# Antibody replacements against a bacterial DUF1844 domain-containing protein

Target, a bacterial DUF1844 domain-containing protein: MENNDQLFIQLMYIFHSSAMVALGKLKNPATDKIERDLEQAKQSIDILEMLKEKTKGNLSPEMSGVLDKFLTELRLNFVDEKNKDLIGS

Starting antibody Fv, numbered sequentially along each chain: VH: EVQLVESGGGLVQPGGSLRLSCAASGFTSDFQWSHWVRQATGKGLEWVSGIGATGSTYYPDSVKGRFTISRENAKNSLYLQMNSLRAGDTAVYYCARIIILDYGSDTPKVVWGQGTTVTVSS VL: DIQMTQSPSTLSASVGDRVTITCRASQSISSNLAWYQQKPGKAPKLLIYKASNLQSGVPSRFSGSGSGTEFTLTISSLQPDDFATYYCKQYKNGPTFGQGTKVEIK

Structure prediction before any mutation:
């Protein structure tokens, strides 16, 4: 396992966790509360999308797979939270 | 354009079971939120189940434990398994979908089917 | 469960009239309220979401207002196509519909 792969995985977890906190799926460690901020959630998802685009062709299959799985999960959760505000649960 | 067609309604005795289907034609998207809503003759609308883009399912107390919503994305189909049916479940059942083109869109398309009739009678 | 109470249950009006329908929630729902129109034998049609946002393709004579527990649907100048039954729906927790308001020709 290369050191750069491990650092990149850590970076992906940071933004995945930030997005999940902003989606109200994880407790905010600074406030100890479950709160939603869909604008912040979108920002964290957009950063992961940017990481995917900037690393295109330069990730191992395993790393690319983790990033794709994170983006799929986050996009679906974002839609679910958005729809609760839009026209109902 | 998306069209929804419900099927599987019919006459069933109390305590029986039915499975409703809702087939969508046209555009397919993973970014959708789907519902079943029923309406008894001459009465108002009652929400009876929902399923989100993640696959999370939701039910009101009146049907919880008796009804199960599910979907097959490959077939673009939504289902409602109804068990332990009662006379009070007699209604027209509509499926409805909220669809967005991409996860960041603020412009939902809301589509309803024409309904399928369920009658629970001895 | 959040109960939704609409008033009036039935409303008689003429083409051109300003029509107002009220919906009251048993507890605060913030702005998580939708308005639906339904004609006999047809599926409901979404008019307004988030209390005041007009759905695409809905005529501008429809408007919604309110927050918290009291909400209003207004039709500024009633048209022949507007004779229908109207429902509010809260979607803050486990969605529930009001009992409906039938708008009839006078």
């Amino acid at each position: 396992m290369e050191n750069n792969d491990q650092l990149f995985i850590q970076l992906m977890y940071i933004f995945h966790s930030s997005a999940m906190v902003a989606l109200g799926k994880l407790k905010n460690p600074a406030t100890d509360k479950i709160e939603r901020d869909l604008e912040q959630a979108k920002q964290s998802i957009d950063i992961l999308e940017m990481l995917k685009e900037k690393t295109k062709g330069n990730l191992s299959p395993e790393m690319s797979g983790v990033l794709d799985k994170f983006l799929t999960e986050l996009r679906l959760n974002f839609v679910d939270e958005k729809n609760k505000d839009l026209i109902g649960s | 354009e998306v069209q929804l067609v419900e099927s599987g309604g019919g006459l069933v005795q109390p305590g029986g079971s039915l499975r409703l289907s809702c087939a969508a034609s046209g555009f397919t998207s993973d970014f959708q939120w789907s519902h079943w809503v029923r309406q008894a003759t001459g009465k108002g609308l009652e929400w009876v189940s929902g399923i989100g883009a993640t696959g999370s399912t939701y039910y009101p107390d009146s049907v919880k434990g008796r009804f199960t919503i599910s979907r097959e994305n490959a077939k673009n189909s939504l289902y409602l398994q109804m068990n332990s049916l009662r006379a009070g479940d007699t209604a027209v059942y509509y499926c409805a979908r909220i669809i967005i083109l991409d996860y960041g869109s603020d412009t939902p398309k809301v589509v309803w089917g024409q309904g399928t009739t369920v009658t629970v009678s001895s | 469960d959040i109960q939704m109470t609409q008033s009036p249950s039935t409303l008689s009006a003429s083409v051109g009239d300003r029509v107002t329908i009220t919906c009251r929630a048993s507890q605060s729902i913030s702005s998580n309220l939708a308005w639906y129109q339904q004609k006999p034998g047809k599926a409901p049609k979404l008019l307004i979401y988030k209390a005041s946002n007009l759905q695409s393709g809905v005529p501008s004579r429809f408007s919604g207002s309110g927050s918290g527990t009291e909400f209003t649907l207004t039709i500024s100048s009633l048209q022949p196509d507007d004779f229908a039954t109207y429902y509010c729906k809260q979607y803050k927790n486990g969605p529930t519909f009001g009992q409906g308001t039938k708008v009839e020709i006078k």

All structures here are computed models of target and binder together, and all binding outcomes are predictions rather than measurements.

## Heavy F31W, light G94L

Q: Heavy Phe31 rests against target Arg75, Leu76 and Val79, while light Gly94 grazes target Ser89. What happens with tryptophan and leucine in their places?

A: Predicted affinity decreases sharply, and the mutant has no reliable pose. Added bulk may crowd either site. The starting design remains the parent sequence.

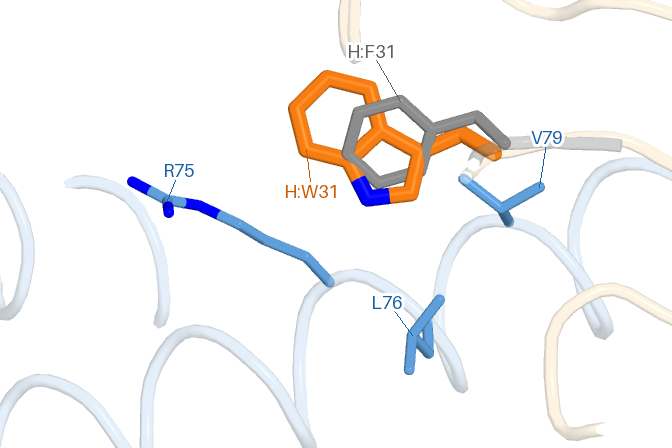
Heavy F31W is shown with the old side chain gray, the new one orange, and target Arg75, Leu76 and Val79 blue. Dashes in these pictures mark polar contacts in a single prediction; some don't hold up in repeat predictions, and the text doesn't count them.

## Heavy F31W and Y103F, light P95L

Q: Heavy Tyr103 contacts target Ile45, Glu49, Arg75 and Phe78 and hydrogen-bonds to Asp46 and Glu49. Light Pro95 touches target Ser89. What if they become phenylalanine and leucine, alongside heavy F31W?

A: The modelled interaction gets much weaker, with no dependable placement. Phenylalanine lacks the bonding hydroxyl, but heavy Trp31, shared with the previous mutant, is also suspect. Nothing is kept.

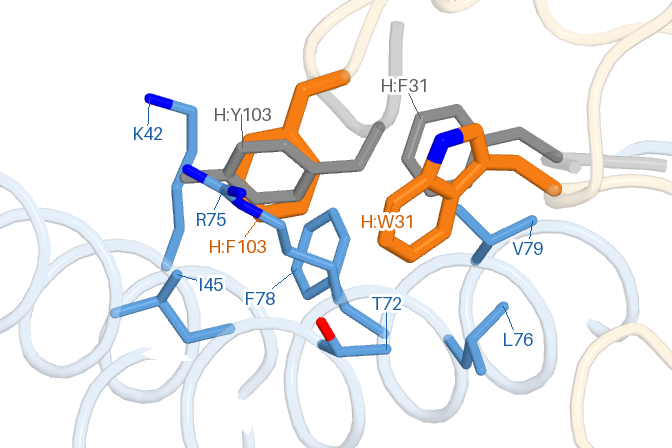
Heavy Y103F and F31W appear with target Ile45, Arg75, Leu76, Phe78 and Val79.

## Heavy Y103K and S105W, light K89T

Q: The heavy Ser105 backbone hydrogen-bonds to target Lys82, and light Lys89 to the target Ile87 backbone. How do tryptophan and threonine fare there, with lysine replacing the heavy Tyr103 ring beside target Phe78?

A: Predicted affinity decreases greatly, and the parent sequence stays. The pose is uncertain, but lysine may fill the ring's place poorly despite the acids nearby.

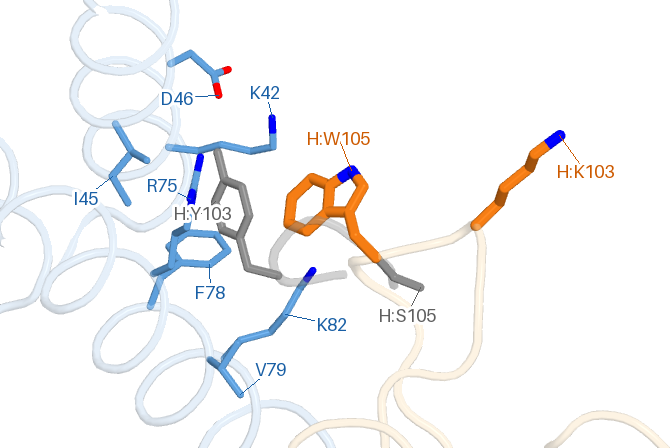
Heavy Y103K and S105W are overlaid on the parent pose near target Asp46, Phe78 and Lys82.

## Heavy W33V and S105V

Q: Heavy Trp33 lies against target Asp80, Asn83 and Ser89, and heavy Ser105 bonds to target Lys82. What does valine at both positions do?

A: The modelled interaction gets weaker, so neither is retained. No trustworthy pose emerges, though a short, nonpolar valine plausibly suits the polar surroundings of heavy position 33 poorly.

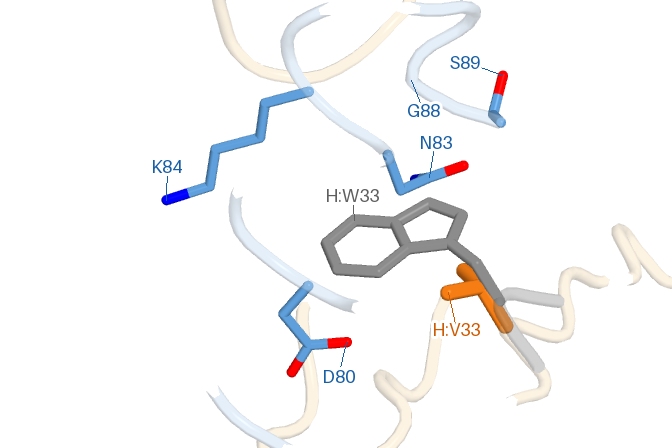
Heavy W33V is shown with target Asp80, Asn83 and Ser89.

## Heavy V110N, light Y91I

Q: Heavy Val110 touches target Ile87. Light Tyr91 covers target Lys84, Leu86, Ile87 and Gly88 and hydrogen-bonds to the Leu86 backbone. What follows from asparagine and isoleucine here?

A: Predicted affinity decreases, leaving the parent sequence unchanged. Heavy Asn110 hardly reaches target Ile87, and light Ile91 retains only target Ile87 and Gly88. Reduced nonpolar packing around the target's tail is the likely cost.

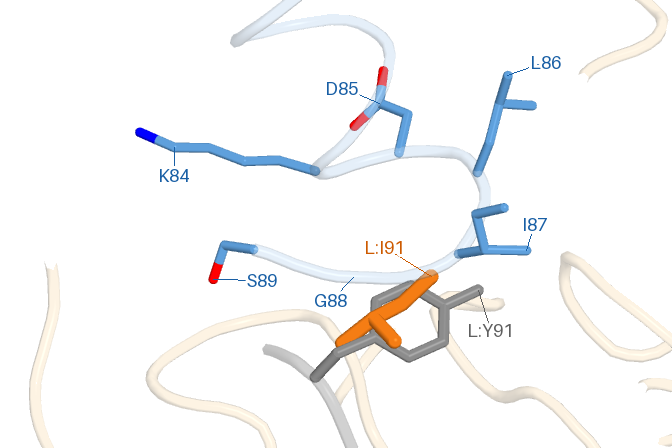
Light Y91I appears beside target Lys84 through Ser89.

## Heavy F31T and I100V

Q: Heavy Phe31 meets target Arg75, Leu76 and Val79, and heavy Ile100 just brushes that valine. What if they shrink to threonine and valine?

A: The modelled interaction gets far weaker, and both are dropped. Without a credible pose the cause is unclear, but smaller side chains may leave target Val79 poorly covered.

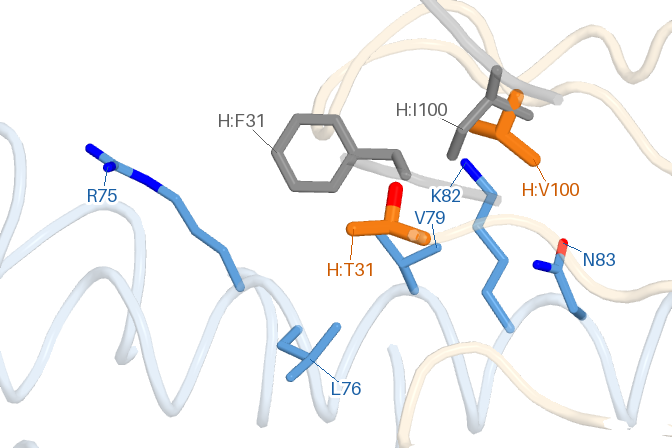
Heavy F31T and I100V are drawn with target Arg75, Leu76 and Val79.

## Heavy W33Q and G104L, light Y91F

Q: Heavy Trp33 contacts target Asp80, Asn83 and Ser89, the heavy Gly104 backbone bonds to target Lys82, and light Tyr91 lies along the target's tail. How do glutamine, leucine and phenylalanine compare?

A: Predicted affinity increases, and this mutant becomes the parent sequence. In a shifted pose, heavy Gln33 hydrogen-bonds to target Asp80, while heavy Leu104 keeps the backbone bond and adds packing against target Lys42 and Phe78.

These gains may outweigh the losses. Light Phe91 now rests only on target Asp85, heavy Ile98 leaves target Ile87, and heavy Tyr103 loses its bond to target Asp46 and its packing against Glu49.

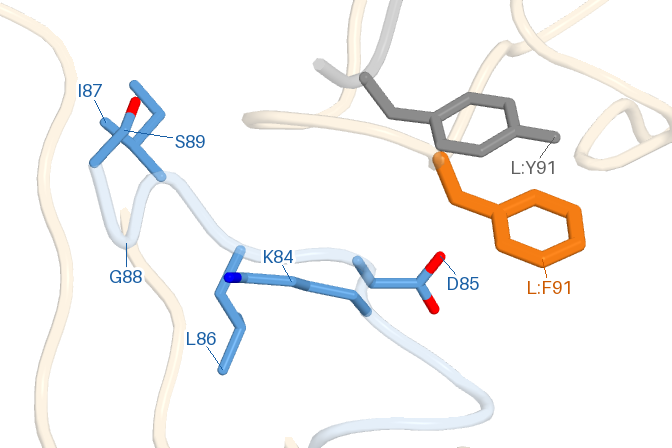
Light Y91F is shown along target Lys84 through Ser89.

## Heavy I98V, light F91Y

Q: Heavy Ile98 now lacks a consistent target contact, and light Phe91 touches target Asp85. What comes of shortening the first and restoring the second's hydroxyl?

A: Predicted affinity is essentially unchanged, and the parent sequence stands. Heavy Val98 stays out of steady contact and light Tyr91 still meets target Asp85, suggesting the hydroxyl matters little here. New packing of heavy Ile100 and Pro108 against target Asn83 and Leu86, respectively, brings no evident benefit.

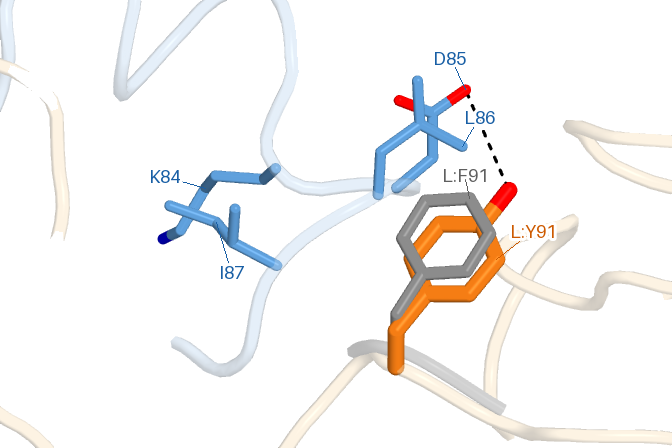
Light F91Y appears near target Lys84 through Ile87, with the parent overlaid on the mutant's pose.

## Heavy F31N and G52S

Q: Heavy Phe31 covers target Arg75, Leu76 and Val79, while heavy Gly52 scarcely reaches target Asp80. What do polar asparagine and serine do?

A: The modelled interaction gets much weaker, and the pair is discarded. The binder cannot be placed reliably, but losing the ring from a largely nonpolar patch is the likelier cause.

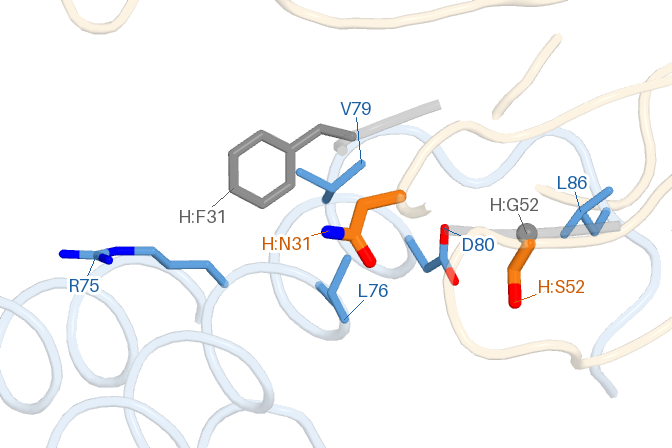
Heavy F31N and G52S are overlaid on the parent pose by target Leu76, Val79 and Asp80.

## Heavy L104P, light P95L

Q: Heavy Leu104 contacts target Lys42 and Phe78 and bonds through its backbone to Lys82. Light Pro95 skims target Asp85 and Leu86. What if leucine and proline trade places?

A: A large decrease in predicted affinity rules this mutant out, and its pose is unresolved. Proline restricts the backbone and could distort the heavy loop that holds target Lys82, though the light replacement may contribute.

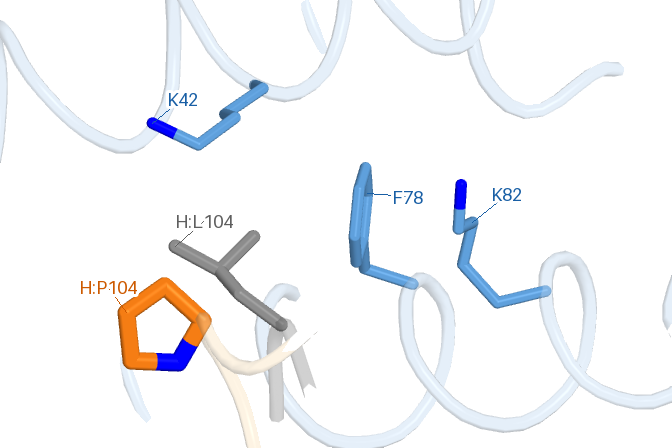
Heavy L104P is shown with target Lys42, Phe78 and Lys82.

## Heavy Q33V, G52R and L104M

Q: Heavy Gln33 bonds to target Asp80, which heavy Gly52 grazes, and heavy Leu104 sits against target Lys42 and Phe78. How do valine, arginine and methionine fare?

A: Predicted affinity decreases steeply, no convincing pose appears, and none is kept. Valine cannot make glutamine's side-chain bond, and arginine may be too large for glycine's space despite its complementary charge. Methionine's effect cannot be separated.

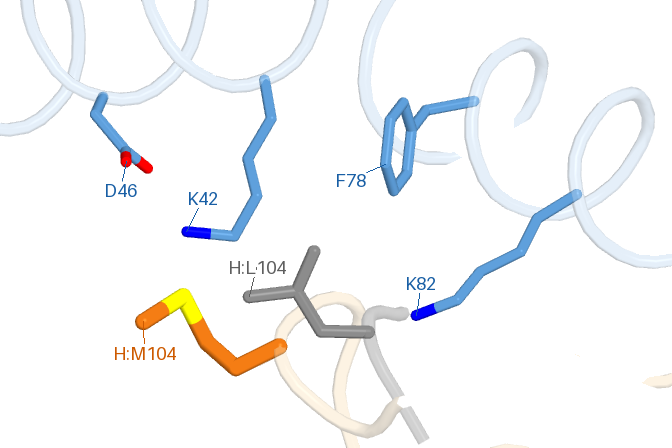
Heavy L104M appears among target Lys42, Asp46, Phe78 and Lys82.

## Heavy T54S and Y103V

Q: Heavy Thr54 touches target Leu76 and Asn77 and bonds to Asp80 through both backbone and side chain. Heavy Tyr103 lies on target Ile45, Arg75 and Phe78. What about serine and valine?

A: The modelled interaction gets far weaker, so the parent sequence holds. The new contacts are uncertain, but removing a methyl group and an aromatic ring probably sacrifices packing against the target's helices.

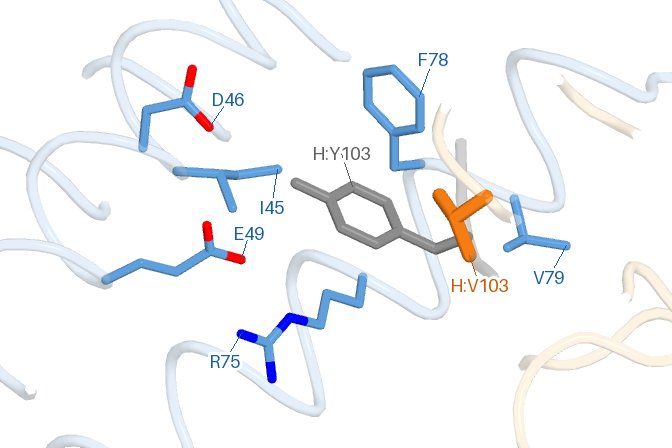
Heavy Y103V is overlaid on the parent pose near target Ile45, Arg75 and Phe78.

## Heavy H35T and I100L

Q: Heavy His35 makes glancing contact with target Leu86, and heavy Ile100 rests on target Val79. What happens with threonine and leucine?

A: Predicted affinity increases greatly, giving a new parent sequence. The pose shifts, heavy Thr35 meets target Ser89, and heavy Leu100 stays on target Val79. Heavy Ile98 and Pro108 gain packing against target Ile87 and Leu86, respectively, and the heavy Tyr103 backbone bonds to target Lys82. The benefit may come from reseating the whole heavy CDR3 loop, and neither replacement can take sole credit.

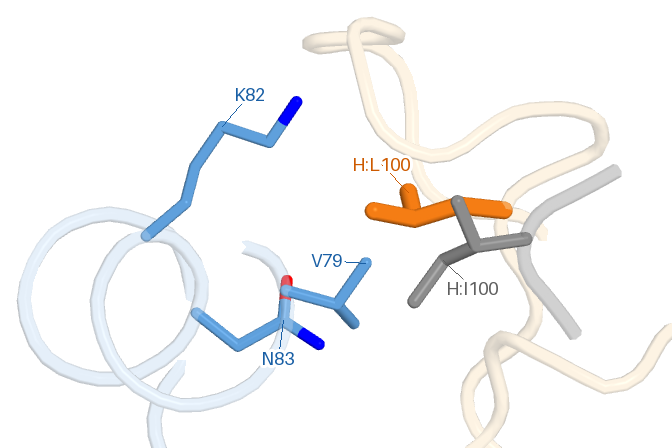
Heavy I100L is drawn with target Val79, Lys82 and Asn83.

## Heavy L100V and L104G, light N32Y

Q: Heavy Leu100 contacts target Val79, heavy Leu104 engages target Lys42, Phe78 and Lys82, and light Asn32 brushes target Lys84 and Asp85. What do valine, glycine and tyrosine bring?

A: The modelled interaction gets much weaker, and the mutant is set aside. Heavy Val100 still meets target Val79, but heavy Gly104 hardly reaches leucine's partners.

The pose moves. Light Tyr32 bonds to target Arg36 and heavy Gln33 to the target Val79 backbone, while heavy Trp47 and Tyr58 meet the tail. Target Ile87, however, loses heavy Ile98 and light Leu46 and Tyr49. The lost packing probably outweighs the additions.

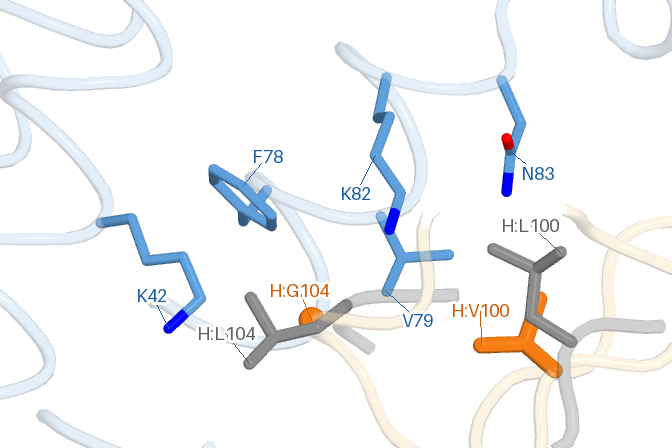
Heavy L104G and L100V appear with target Lys42, Phe78, Val79 and Lys82.

## Heavy G52S, light N32K

Q: Heavy Gly52 only grazes target Asp80, as light Asn32 does target Lys84 and Asp85. What if they become serine and lysine?

A: The modelled interaction gets stronger, and both join the parent sequence. Heavy Ser52 hydrogen-bonds to target Asp80, and light Lys32 forms a salt bridge with target Asp85. Target Ser89 also gains a bond from heavy Trp47 and packing from light Pro95.

Giving each acid a partner plausibly explains the gain. It also suggests that heavy F31N caused the loss when paired with this serine earlier, although the parent sequence differed.

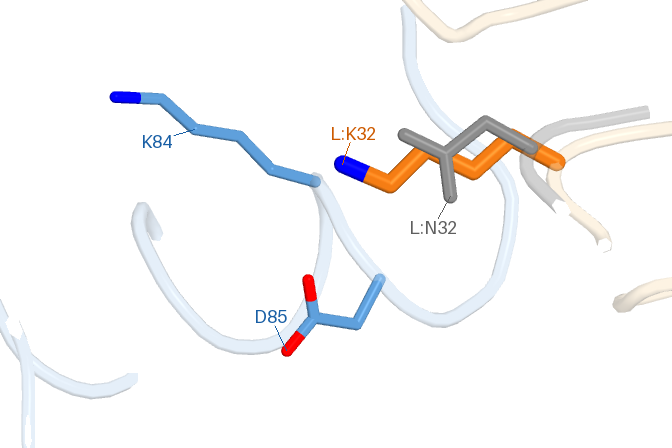
Light N32K is shown beside target Lys84 and Asp85.

## Heavy D106S, light F91I

Q: Heavy Asp106 forms a salt bridge with target Lys82, and light Phe91 now spans target Lys84 through Gly88. How do serine and isoleucine compare?

A: Predicted affinity decreases, and neither is adopted. Heavy Ser106 only skims target Lys82 and Leu86, and light Ile91 misses target Lys84 and Asp85. The tail gains some packing elsewhere but loses contact with light Tyr49 and hydrogen bonds to heavy Trp47 and light Lys50. The missing charge and ring are both plausible causes.

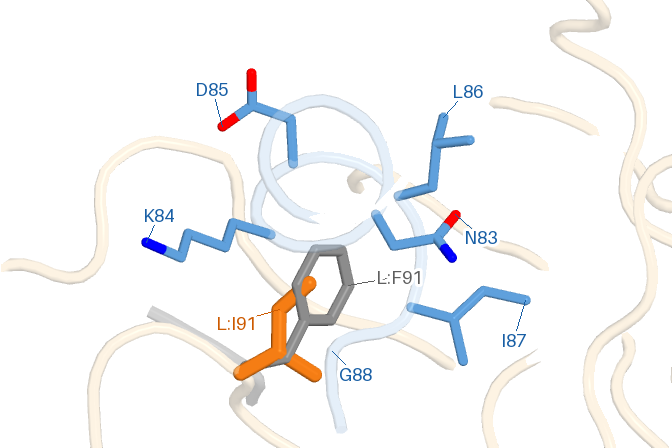
Light F91I appears along target Asn83 through Gly88.

## The resulting design

The best design carries heavy W33Q, H35T, G52S, I100L and G104L with light N32K and Y91F. Its modelled interaction is far stronger than that of the starting antibody.

Final sequence: VH: EVQLVESGGGLVQPGGSLRLSCAASGFTSDFQQSTWVRQATGKGLEWVSGISATGSTYYPDSVKGRFTISRENAKNSLYLQMNSLRAGDTAVYYCARIILLDYLSDTPKVVWGQGTTVTVSS VL: DIQMTQSPSTLSASVGDRVTITCRASQSISSKLAWYQQKPGKAPKLLIYKASNLQSGVPSRFSGSGSGTEFTLTISSLQPDDFATYYCKQFKNGPTFGQGTKVEIK

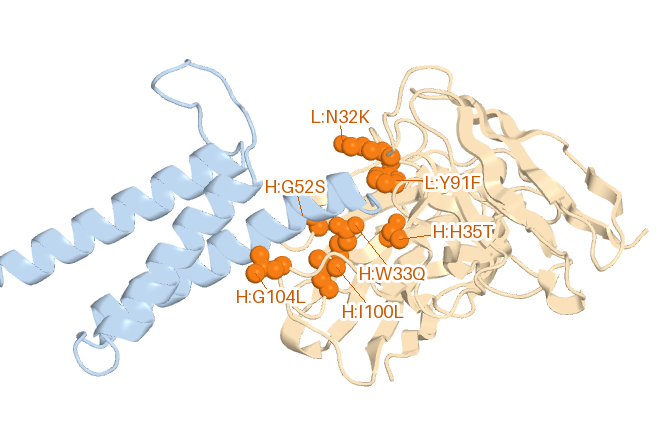
The whole complex shows the target in pale blue and the binder in pale orange, with side chains that differ from the start as orange spheres.

## What the predictions favor

Against the target's helices, the predictions favor aromatic and nonpolar side chains: heavy Phe31 on target Arg75, Leu76 and Val79, heavy Tyr103 and Leu104 around target Phe78, and heavy Leu100 on target Val79, introduced together with the smaller heavy Thr35.

They also favor partners for the target's charges. Heavy Ser52 and Thr54 offer small hydroxyl side chains to target Asp80, and light Lys32 pairs with target Asp85. Target Lys82 is held by heavy Asp106 and the backbone of heavy residues 103 to 105.

At the target's tail, they favor an aromatic ring at light 91, with heavy Ile98 and light Leu46 and Tyr49 surrounding target Ile87. Polar heavy Gln33 ends up bonding to target Asn83 and the Gly88 backbone.

The predictions disfavor mutants that replace heavy Phe31, Tyr103, Leu104 or Asp106, put valine at heavy 33 or 100, or put isoleucine at light 91. Because every mutant combines replacements, these preferences for single positions remain inferences.